Scientist: The target is a DUF4376 domain-containing protein from Oceanospirillales, possibly just one domain of it: MPSLQPYDALAQQQADRGDINAARDRMEIAPIQVGGYLVDCDPKSEIRMVNALQVFDTIAPSGTLDWTMADNSVVALTREQLESIYNDMLPARAIRSAQLHARATEIKGRLPGVTMRDIEPENWA

The starting binder is an antibody Fv: VH: QVQLVQSGAEVKKPGSSVKVSCKSSGGSFSNYWISWVRQAPGQGLDWMGGIFPAVGLAAYAQKFQGRVTISADIFSNTAYMELNSLTSEDTAVYFCARGLGIYSLSTMLVWGQGTTVTVSS VL: QSALTQPPAVSGTPGQRVTISCSGSDSKPIILGVNWYQQFPGTAPKLLIYSNSKRPSVVPDRFSGSKSGTSASLAISGLQSEDEAEYYCAAREISSLDVVFGGGTQLTVL

A model of the two together, with the target as the first chain:
């Protein structure tokens, strides 16, 4: 086995505007850290939160609802805790989306000199 | 400890615009929502919009969409609200407020002293 | 006009417990946490209650908040003459960043 640094195929592959947009769109709906939890915030997860809040007393008569977090941990949430998570998630996701759109515009300004490595999530911050 | 200090009272003619400033002192500004709330004489509180200064993300109440511009200058720790096409119905006290925590839009902990805007012909 | 409904006025005598309600409409019920503000004439509002029932440390514990179903309530026990003020509830809309206030409730201490 060679001990040399591995060939970075992503650094050799040019990205276009579509690749940049797709990377941005994936990061816009990635899990988000709010209230000490890493929560799923994609459109389906958002709908599940809203629905759960609307019928909480019916589906959680004991006072807590088991919620699966993005790291697959299960947390027993009170209505107030779920309210707080959703209440913070939407503004936090909006802030992140604004940052990602601004960053995507900067990256597009470097075209055609952008590689697929440049648009990996670790390089967007 | 944190204080919000607003610009002084204004008298405006119908059809003109007004720009109110809100300067933060004694604490962090850029990573908090700054809201604008107005109150016409004898009336209730009316949320106009807000801004998250670090990214320049503004949100506007539907009622004010198209007439209000909310902005911020992170270097001076100052938020601005500009309302154009003024009518006498815009006569009110205009408040700025900072959220309790960095994501708290509706939980307005720190309030400015208010800026009276009078619109008369 | 307001998306959140409050009674326009309530009254009580010193020492009594009074409550102020806040409700959404059937089409826009209150789902997220409710905040309460106290406002004296000529001054800015003051945060009294947040997240339905939480109190900033400077607010006396005779002020309490609760939420049941689609309705929220502010309770003031041991009513004092200095509690005479306007009280507003507020909440954020469920699917937007918009903040809505109730129409306000004038509390008179007799």
């Amino acid at each position: 086995m060679p001990s040399l640094q591995p060939y970075d195929a992503l650094a050799q592959q040019q990205a276009d505007r579509g690749d940049i947009n797709a990377a941005r769109d994936r990061m816009e709906i990635a899990p988000i850290q709010v209230g000490g939890y890493l929560v799923d915030c994609d459109p389906k997860s958002e709908i599940r939160m809203v629905n759960a809040l609307q019928v909480f007393d019916t589906i959680a008569p004991s006072g807590t609802l088991d919620w699966t977090m993005a790291d697959n941990s299960v947390v027993a949430l009170t209505r107030e805790q779920l309210e707080s998570i959703y209440n913070d998630m939407l503004p936090a996701r909006a802030i992140r989306s604004a940052q990602l759109h601004a960053r995507a515009t900067e990256i597009k300004g470097r075209l055609p000199g952008v590689t697929m490595r440049d648009i990996e999530p670790e390089n967007w911050a | 400890q944190v204080q919000l200090v607003q610009s002084g009272a204004e008298v405006k003619k119908p059809g003109s615009s007004v720009k109110v400033s809100c300067k933060s002192s004694g604490g962090s500004f850029s990573n908090y929502w700054i809201s604008w709330v107005r109150q016409a004489p004898g009336q209730g509180l009316d949320w106009m919009g807000g801004i998250f200064p670090a990214v320049g993300l503004a949100a506007y109440a539907q009622k004010f969409q198209g007439r209000v511009t909310i902005s911020a200058d992170i270097f001076s720790n100052t938020a601005y609200m500009e309302l154009n096409s003024l009518t006498s119905e815009d006569t009110a006290v205009y408040f700025c407020a900072r959220g309790l925590g960095i994501y708290s839009l509706s939980t307005m902990l720190v309030w400015g002293q208010g800026t009276t805007v009078t619109v008369s012909s | 006009q307001s998306a959140l409904t409050q009674p326009p006025a309530v009254s009580g005598t010193p020492g009594q417990r009074v409550t102020i309600s806040c409700s959404g409409s059937d089409s826009k019920p209150i789902i997220l946490g409710v905040n309460w503000y106290q406002q004296f004439p000529g001054t800015a509002p003051k945060l009294l209650i947040y997240s339905n029932s939480k109190r900033p440390s400077v607010v006396p514990d005779r002020f309490s908040g609760s939420k049941s179903g689609t309705s929220a309530s502010l309770a003031i026990s041991g009513l004092q003459s200095e509690d005479e003020a306007e009280y507003y509830c507020a909440a954020r809309e469920i699917s937007s960043l918009d903040v809505v206030f109730g129409g306000g409730t004038q509390l008179t201490v007799l």

Where do they meet?

Colleague: At a mostly helical site running from target Glu46 to Gln99, with Val34 on a strand. Antibody residues are marked HC for heavy chain or LC for light chain and numbered sequentially along each; unmarked residues are the target's. The HC loops gather around Ile95, while the LC covers Val50, Tyr86 and Leu90 and makes polar contacts with Glu83 and Asn87. All structures and effects here come from computational prediction, not measurement.

Scientist: What happens with tryptophan in place of LC Asn52 and proline in place of LC Leu97?

Colleague: Computed binding goes down sharply. LC Asn52, in CDR-L2, hydrogen-bonds to Glu83, and LC Leu97, in CDR-L3, rests on Leu90 and Pro91. The variant has no reliable pose, so I can only infer that a bulky ring or a constrained backbone disturbs those contacts.

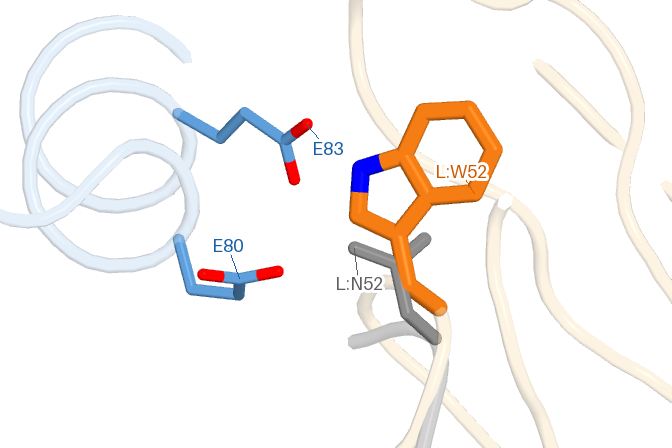
Tryptophan in place of LC Asn52 near Glu80 and Glu83, overlaid on the earlier pose, with the old side chain gray, the new orange and target residues blue. Throughout, dashed lines are the polar contacts of just the one model drawn; the description keeps to bonds found in a majority of the models.

Scientist: And glycine in place of HC Val55, with asparagine in place of LC Arg92?

Colleague: The predicted effect is strongly negative. HC Val55, in CDR-H2, lies against Ile95 and Gln99; LC Arg92, in CDR-L3, hydrogen-bonds to Asn87, including its backbone, and touches Leu90. The new arrangement is uncertain, but both replacements plausibly lack the reach.

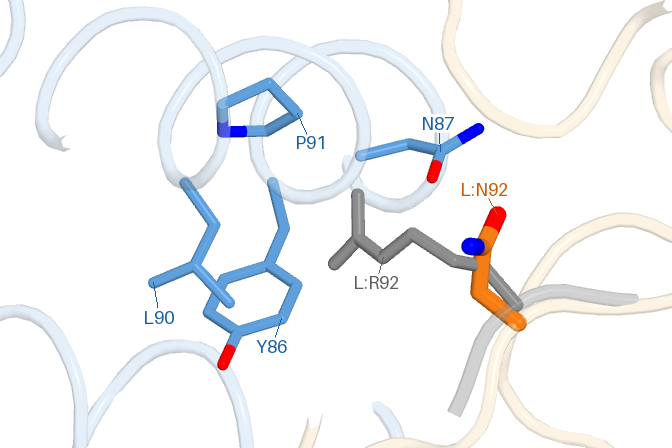
Asparagine in place of LC Arg92, overlaid on the earlier pose beside Asn87 and Leu90.

Scientist: How about tryptophan in place of LC Gly33 and tyrosine in place of LC Ser95?

Colleague: The modelled interface deteriorates badly. LC Gly33, in CDR-L1, only grazes Glu83, and LC Ser95, in CDR-L3, brushes Tyr86 and Leu90. Crowding by a new ring is possible, though without a dependable pose I cannot say which.

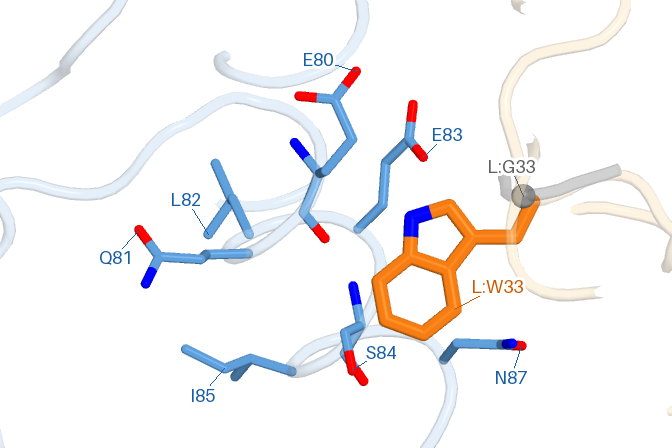
Tryptophan in place of LC Gly33, overlaid on the earlier pose near Glu83, Ser84 and Asn87.

Scientist: What about histidine in place of LC Ile94 and phenylalanine in place of LC Leu97?

Colleague: Computed binding falls a long way. LC Ile94 sits against Val50 and Tyr86, with a backbone hydrogen bond to the latter, while LC Leu97 covers Leu90 and Pro91. No convincing pose emerges. Flat rings may fit these surfaces less well than the original aliphatic side chains.

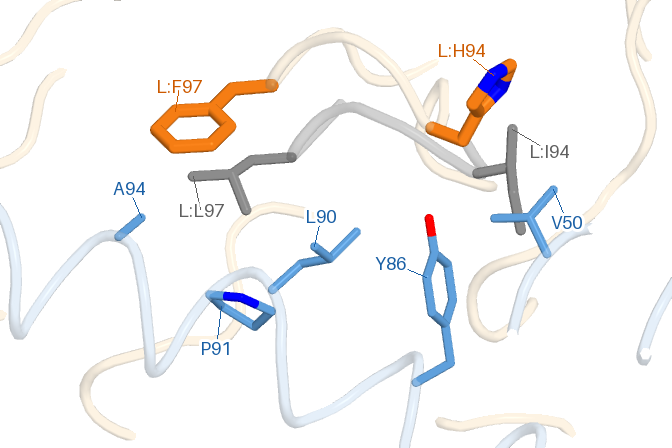
Histidine in place of LC Ile94 and phenylalanine in place of LC Leu97, with Val50, Tyr86, Leu90 and Pro91.

Scientist: Suppose we take tyrosine in place of HC Phe52 and serine in place of LC Gly33?

Colleague: The modelled interface improves, and this becomes the working design. The HC ring, in CDR-H2, keeps its contact with Ile95, while the small serine hydroxyl adds hydrogen bonds to Glu83 and Asn87. Those may help, although the replacements come together. Meanwhile LC Arg92 leaves Leu90, and framework residue LC Lys67 comes near the similarly charged Arg79.

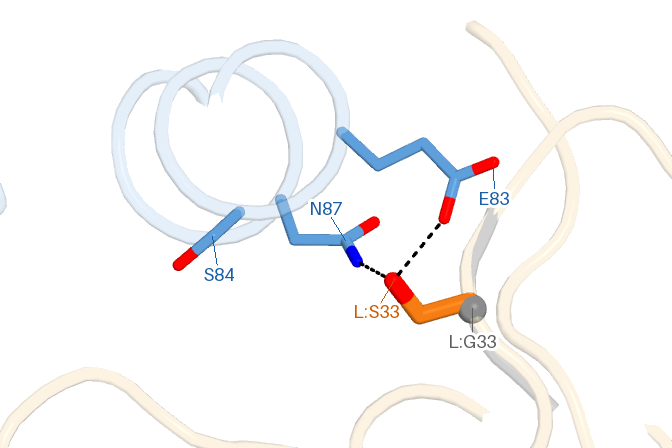
Serine in place of LC Gly33, beside Glu83, Ser84 and Asn87.

Scientist: From there, what do valine in place of LC Ile31 and arginine in place of LC Leu32 do?

Colleague: They have a large negative predicted effect. In CDR-L1, LC Ile31 contacts Leu53 and Gln54 and hydrogen-bonds through its backbone to Arg79, while LC Leu32 leans on Tyr86. The variant cannot be placed confidently; perhaps shortening one side chain and charging the other spoils the hydrophobic fit.

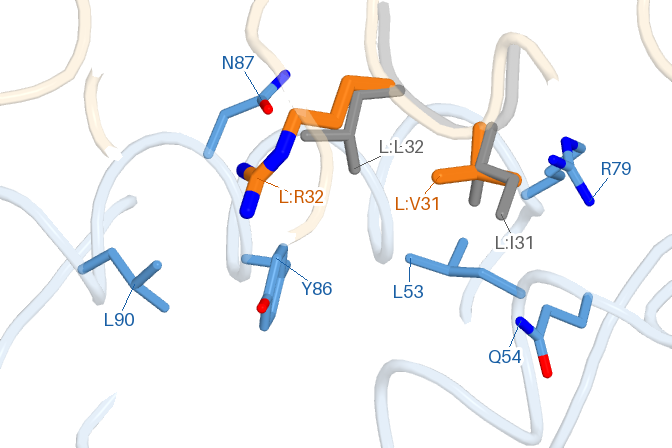
Valine in place of LC Ile31 and arginine in place of LC Leu32, overlaid on the earlier pose near Leu53, Gln54 and Tyr86.

Scientist: And proline in place of HC Leu57, with phenylalanine in place of LC Ile31?

Colleague: Computed binding drops steeply, leaving no trustworthy pose. HC Leu57 normally covers Ala94 and Ile95, and proline could distort its loop. LC Ile31 may suit Leu53 and Gln54 better than either a smaller or a larger residue, but neither replacement there stands alone.

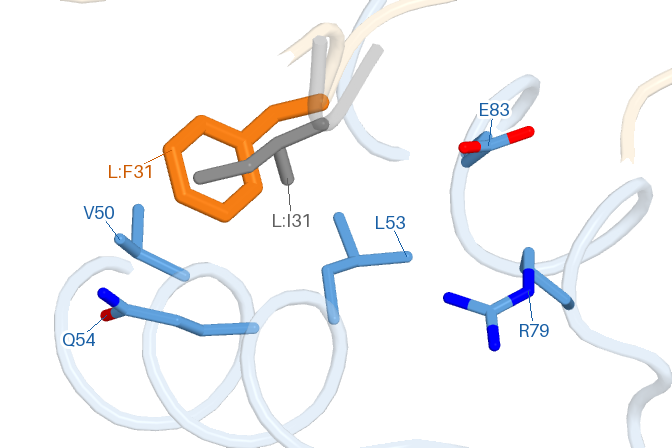
Phenylalanine in place of LC Ile31, near Val50, Leu53 and Gln54.

Scientist: In CDR-H3, what about phenylalanine in place of HC Tyr103 and glycine in place of HC Leu105?

Colleague: The predicted effect is negative. Phenylalanine retains the tyrosine's contacts with Val34, Asp88 and Ala92 but loses Ile95, which HC Ile102 picks up. Glycine gives up the leucine's contact with Pro91, as does HC Trp33. Thinner coverage of Pro91 may be the cost.

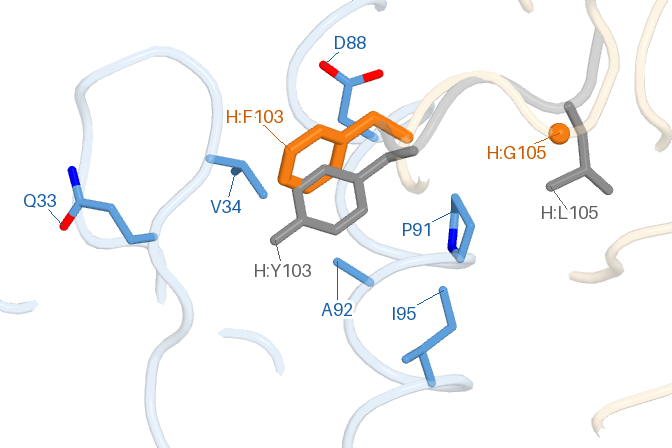
Phenylalanine in place of HC Tyr103 and glycine in place of HC Leu105, with Val34, Asp88, Pro91, Ala92 and Ile95.

Scientist: How does isoleucine fare in place of both HC Leu105 and LC Leu97?

Colleague: The modelled interface deteriorates. LC Ile97 still meets Leu90 and Pro91, but HC Ile105 no longer holds steadily to Pro91. Isoleucine branches closer to the backbone than leucine, so shape may matter even when size is unchanged.

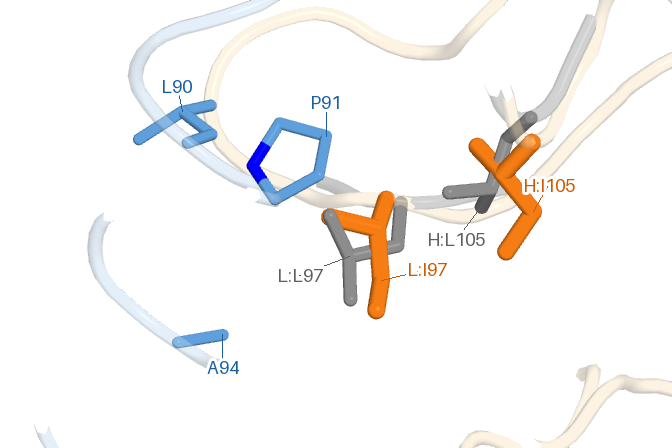
Isoleucine in place of HC Leu105 and LC Leu97, near Leu90, Pro91 and Ala94.

Scientist: What of asparagine in place of LC Lys28 and threonine in place of LC Asp98?

Colleague: Computed binding goes up, so both enter the working design. Neither position, in CDR-L1 and CDR-L3 respectively, steadily touches the target before or after, so direct contacts don't explain it. The loops may settle differently: HC Tyr103 gains Pro91 as HC Trp33 loses it, LC Arg92 regains Leu90, and LC Ile30 meets Gln54 as LC Ile31 leaves Leu53 and Gln54.

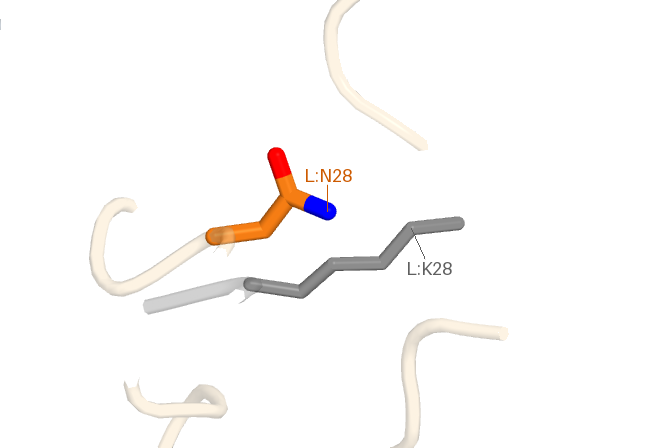
Asparagine in place of LC Lys28, with no target residue close enough to draw.

Scientist: Then isoleucine in place of HC Val55 and serine in place of LC Asn52?

Colleague: Here the predicted effect is negative. The valine now touches Ala98 and Gln99, whereas isoleucine meets Ile95 and Ala98. Serine loses the asparagine's light contact with Glu80 and Glu83, and HC Tyr103 slips off Pro91. Any of these shifts could contribute.

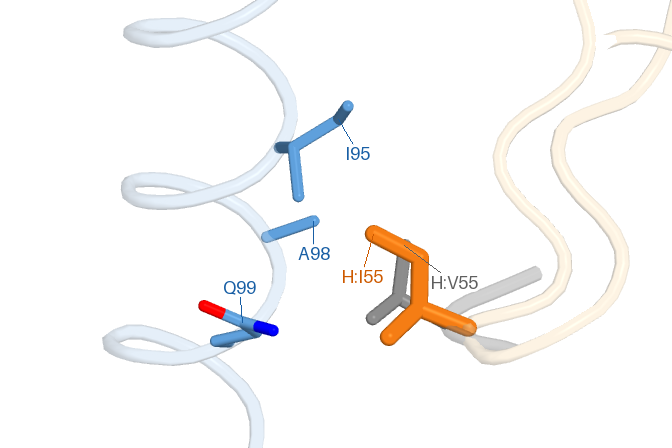
Isoleucine in place of HC Val55, beside Ile95, Ala98 and Gln99.

Scientist: What about glycine back in place of LC Ser33, with lysine in place of LC Arg92?

Colleague: Computed binding goes down. The serine by now only skims Glu83 and Asn87, and glycine keeps just the Glu83 contact. Lysine hydrogen-bonds to Asn87 but misses Leu90, and LC Ile94 loses its packing against Tyr86. LC Leu32 gains a backbone hydrogen bond to Asn87, and LC Ile31 returns to Leu53 and Gln54, yet these apparently don't compensate.

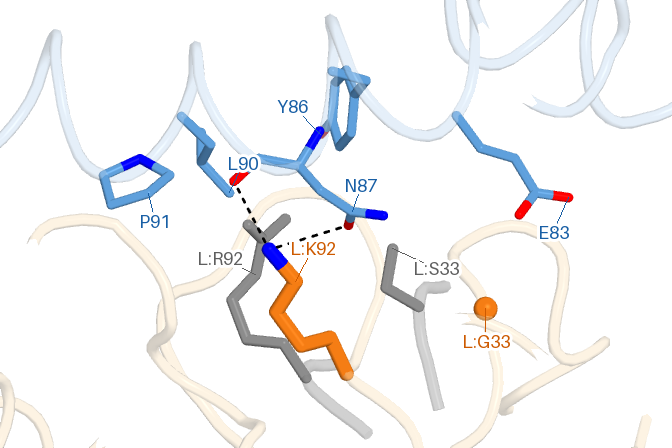
Lysine in place of LC Arg92 and glycine in place of LC Ser33, with Glu83, Asn87 and Leu90.

Scientist: And threonine in place of HC Tyr103, with valine in place of LC Leu32?

Colleague: The modelled interface gets worse. Threonine hydrogen-bonds to Asp88 but abandons Pro91, Ala92 and Ile95, which the tyrosine spans. Valine still touches Tyr86, though LC Ile94 stops packing there. The new hydrogen bond seems a poor trade for broad nonpolar contact.

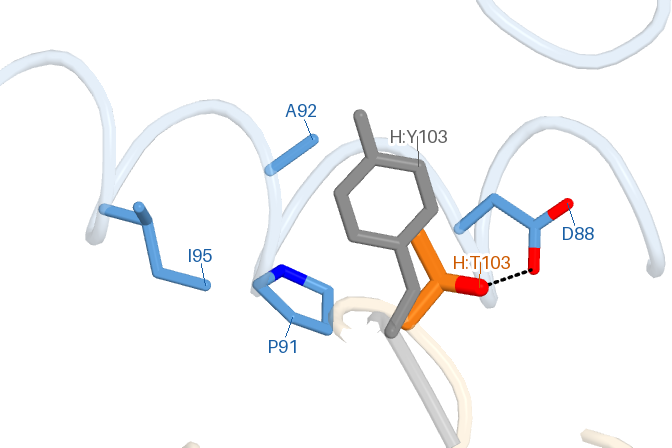
Threonine in place of HC Tyr103, near Asp88, Pro91, Ala92 and Ile95.

Scientist: What happens with glutamate in place of HC Ala54 and tyrosine in place of LC Ser95?

Colleague: The predicted effect is positive, and both are kept. The alanine, in CDR-H2, has no steady contact, and glutamate merely brushes Gln99. Tyrosine exchanges the serine's faint contacts with Tyr86 and Leu90 for packing against Glu46 and Val50, making it the likelier contributor. LC Ile31 recovers Leu53 and Gln54, while HC Leu105 leaves Pro91. This suggests LC Trp33 was the trouble in the earlier pairing with this tyrosine, though the backgrounds differ.

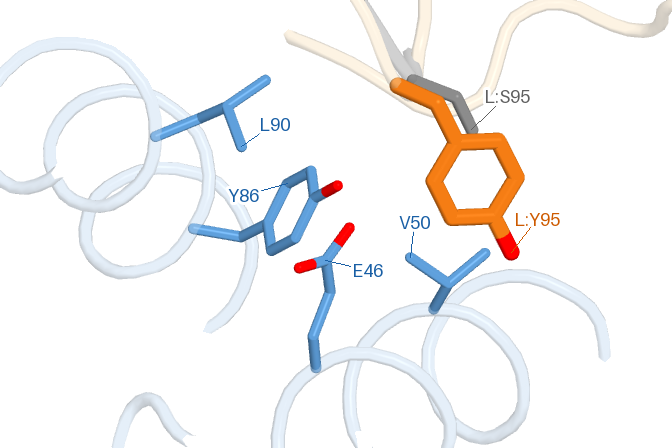
Tyrosine in place of LC Ser95, with Glu46, Val50, Tyr86 and Leu90.

Scientist: Which design comes out best overall?

Colleague: This one, carrying HC Tyr52 and Glu54 and LC Asn28, Ser33, Tyr95 and Thr98. Its predicted binding is far better than at the start, and its modelled interface is confident: VH: QVQLVQSGAEVKKPGSSVKVSCKSSGGSFSNYWISWVRQAPGQGLDWMGGIYPEVGLAAYAQKFQGRVTISADIFSNTAYMELNSLTSEDTAVYFCARGLGIYSLSTMLVWGQGTTVTVSS VL: QSALTQPPAVSGTPGQRVTISCSGSDSNPIILSVNWYQQFPGTAPKLLIYSNSKRPSVVPDRFSGSKSGTSASLAISGLQSEDEAEYYCAAREIYSLTVVFGGGTQLTVL

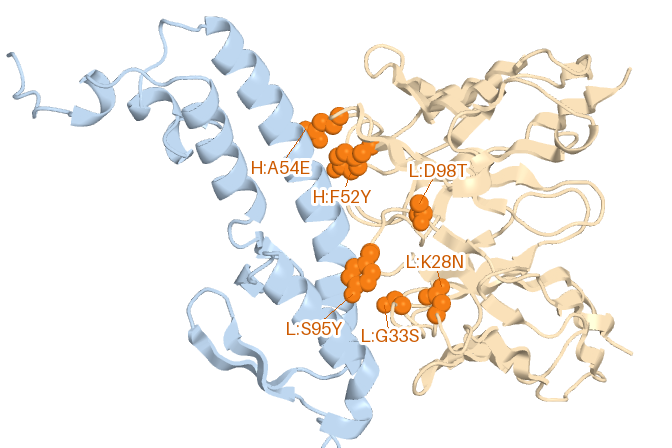
The whole final complex, with the target pale blue, the binder pale orange and side chains that differ from the start as orange spheres.

Scientist: So what does this target want from a binder?

Colleague: The predictions favor broad nonpolar coverage of its helices. Around Ile95, that means an aromatic ring at HC 52 and aliphatic HC Val55 and Leu57, with HC Tyr103 stretching across Asp88, Pro91 and Ala92. LC Leu97 covers Leu90 and Pro91, LC Ile31 meets Leu53 and Gln54, LC Leu32 rests on Tyr86, and LC Ile94 and Tyr95 share Val50.

The polar positions favor LC Asn52 and Lys67, for a hydrogen bond and a salt bridge to Glu83, a small serine at LC 33, and the long LC Arg92, which reaches both the Asn87 backbone and Leu90.

The predictions argue against proline in the contacting loops, tryptophan near Glu83, and shrinking or reshaping the established contact residues, even conservatively. Since every variant pairs its replacements, these preferences remain inferences for any single position.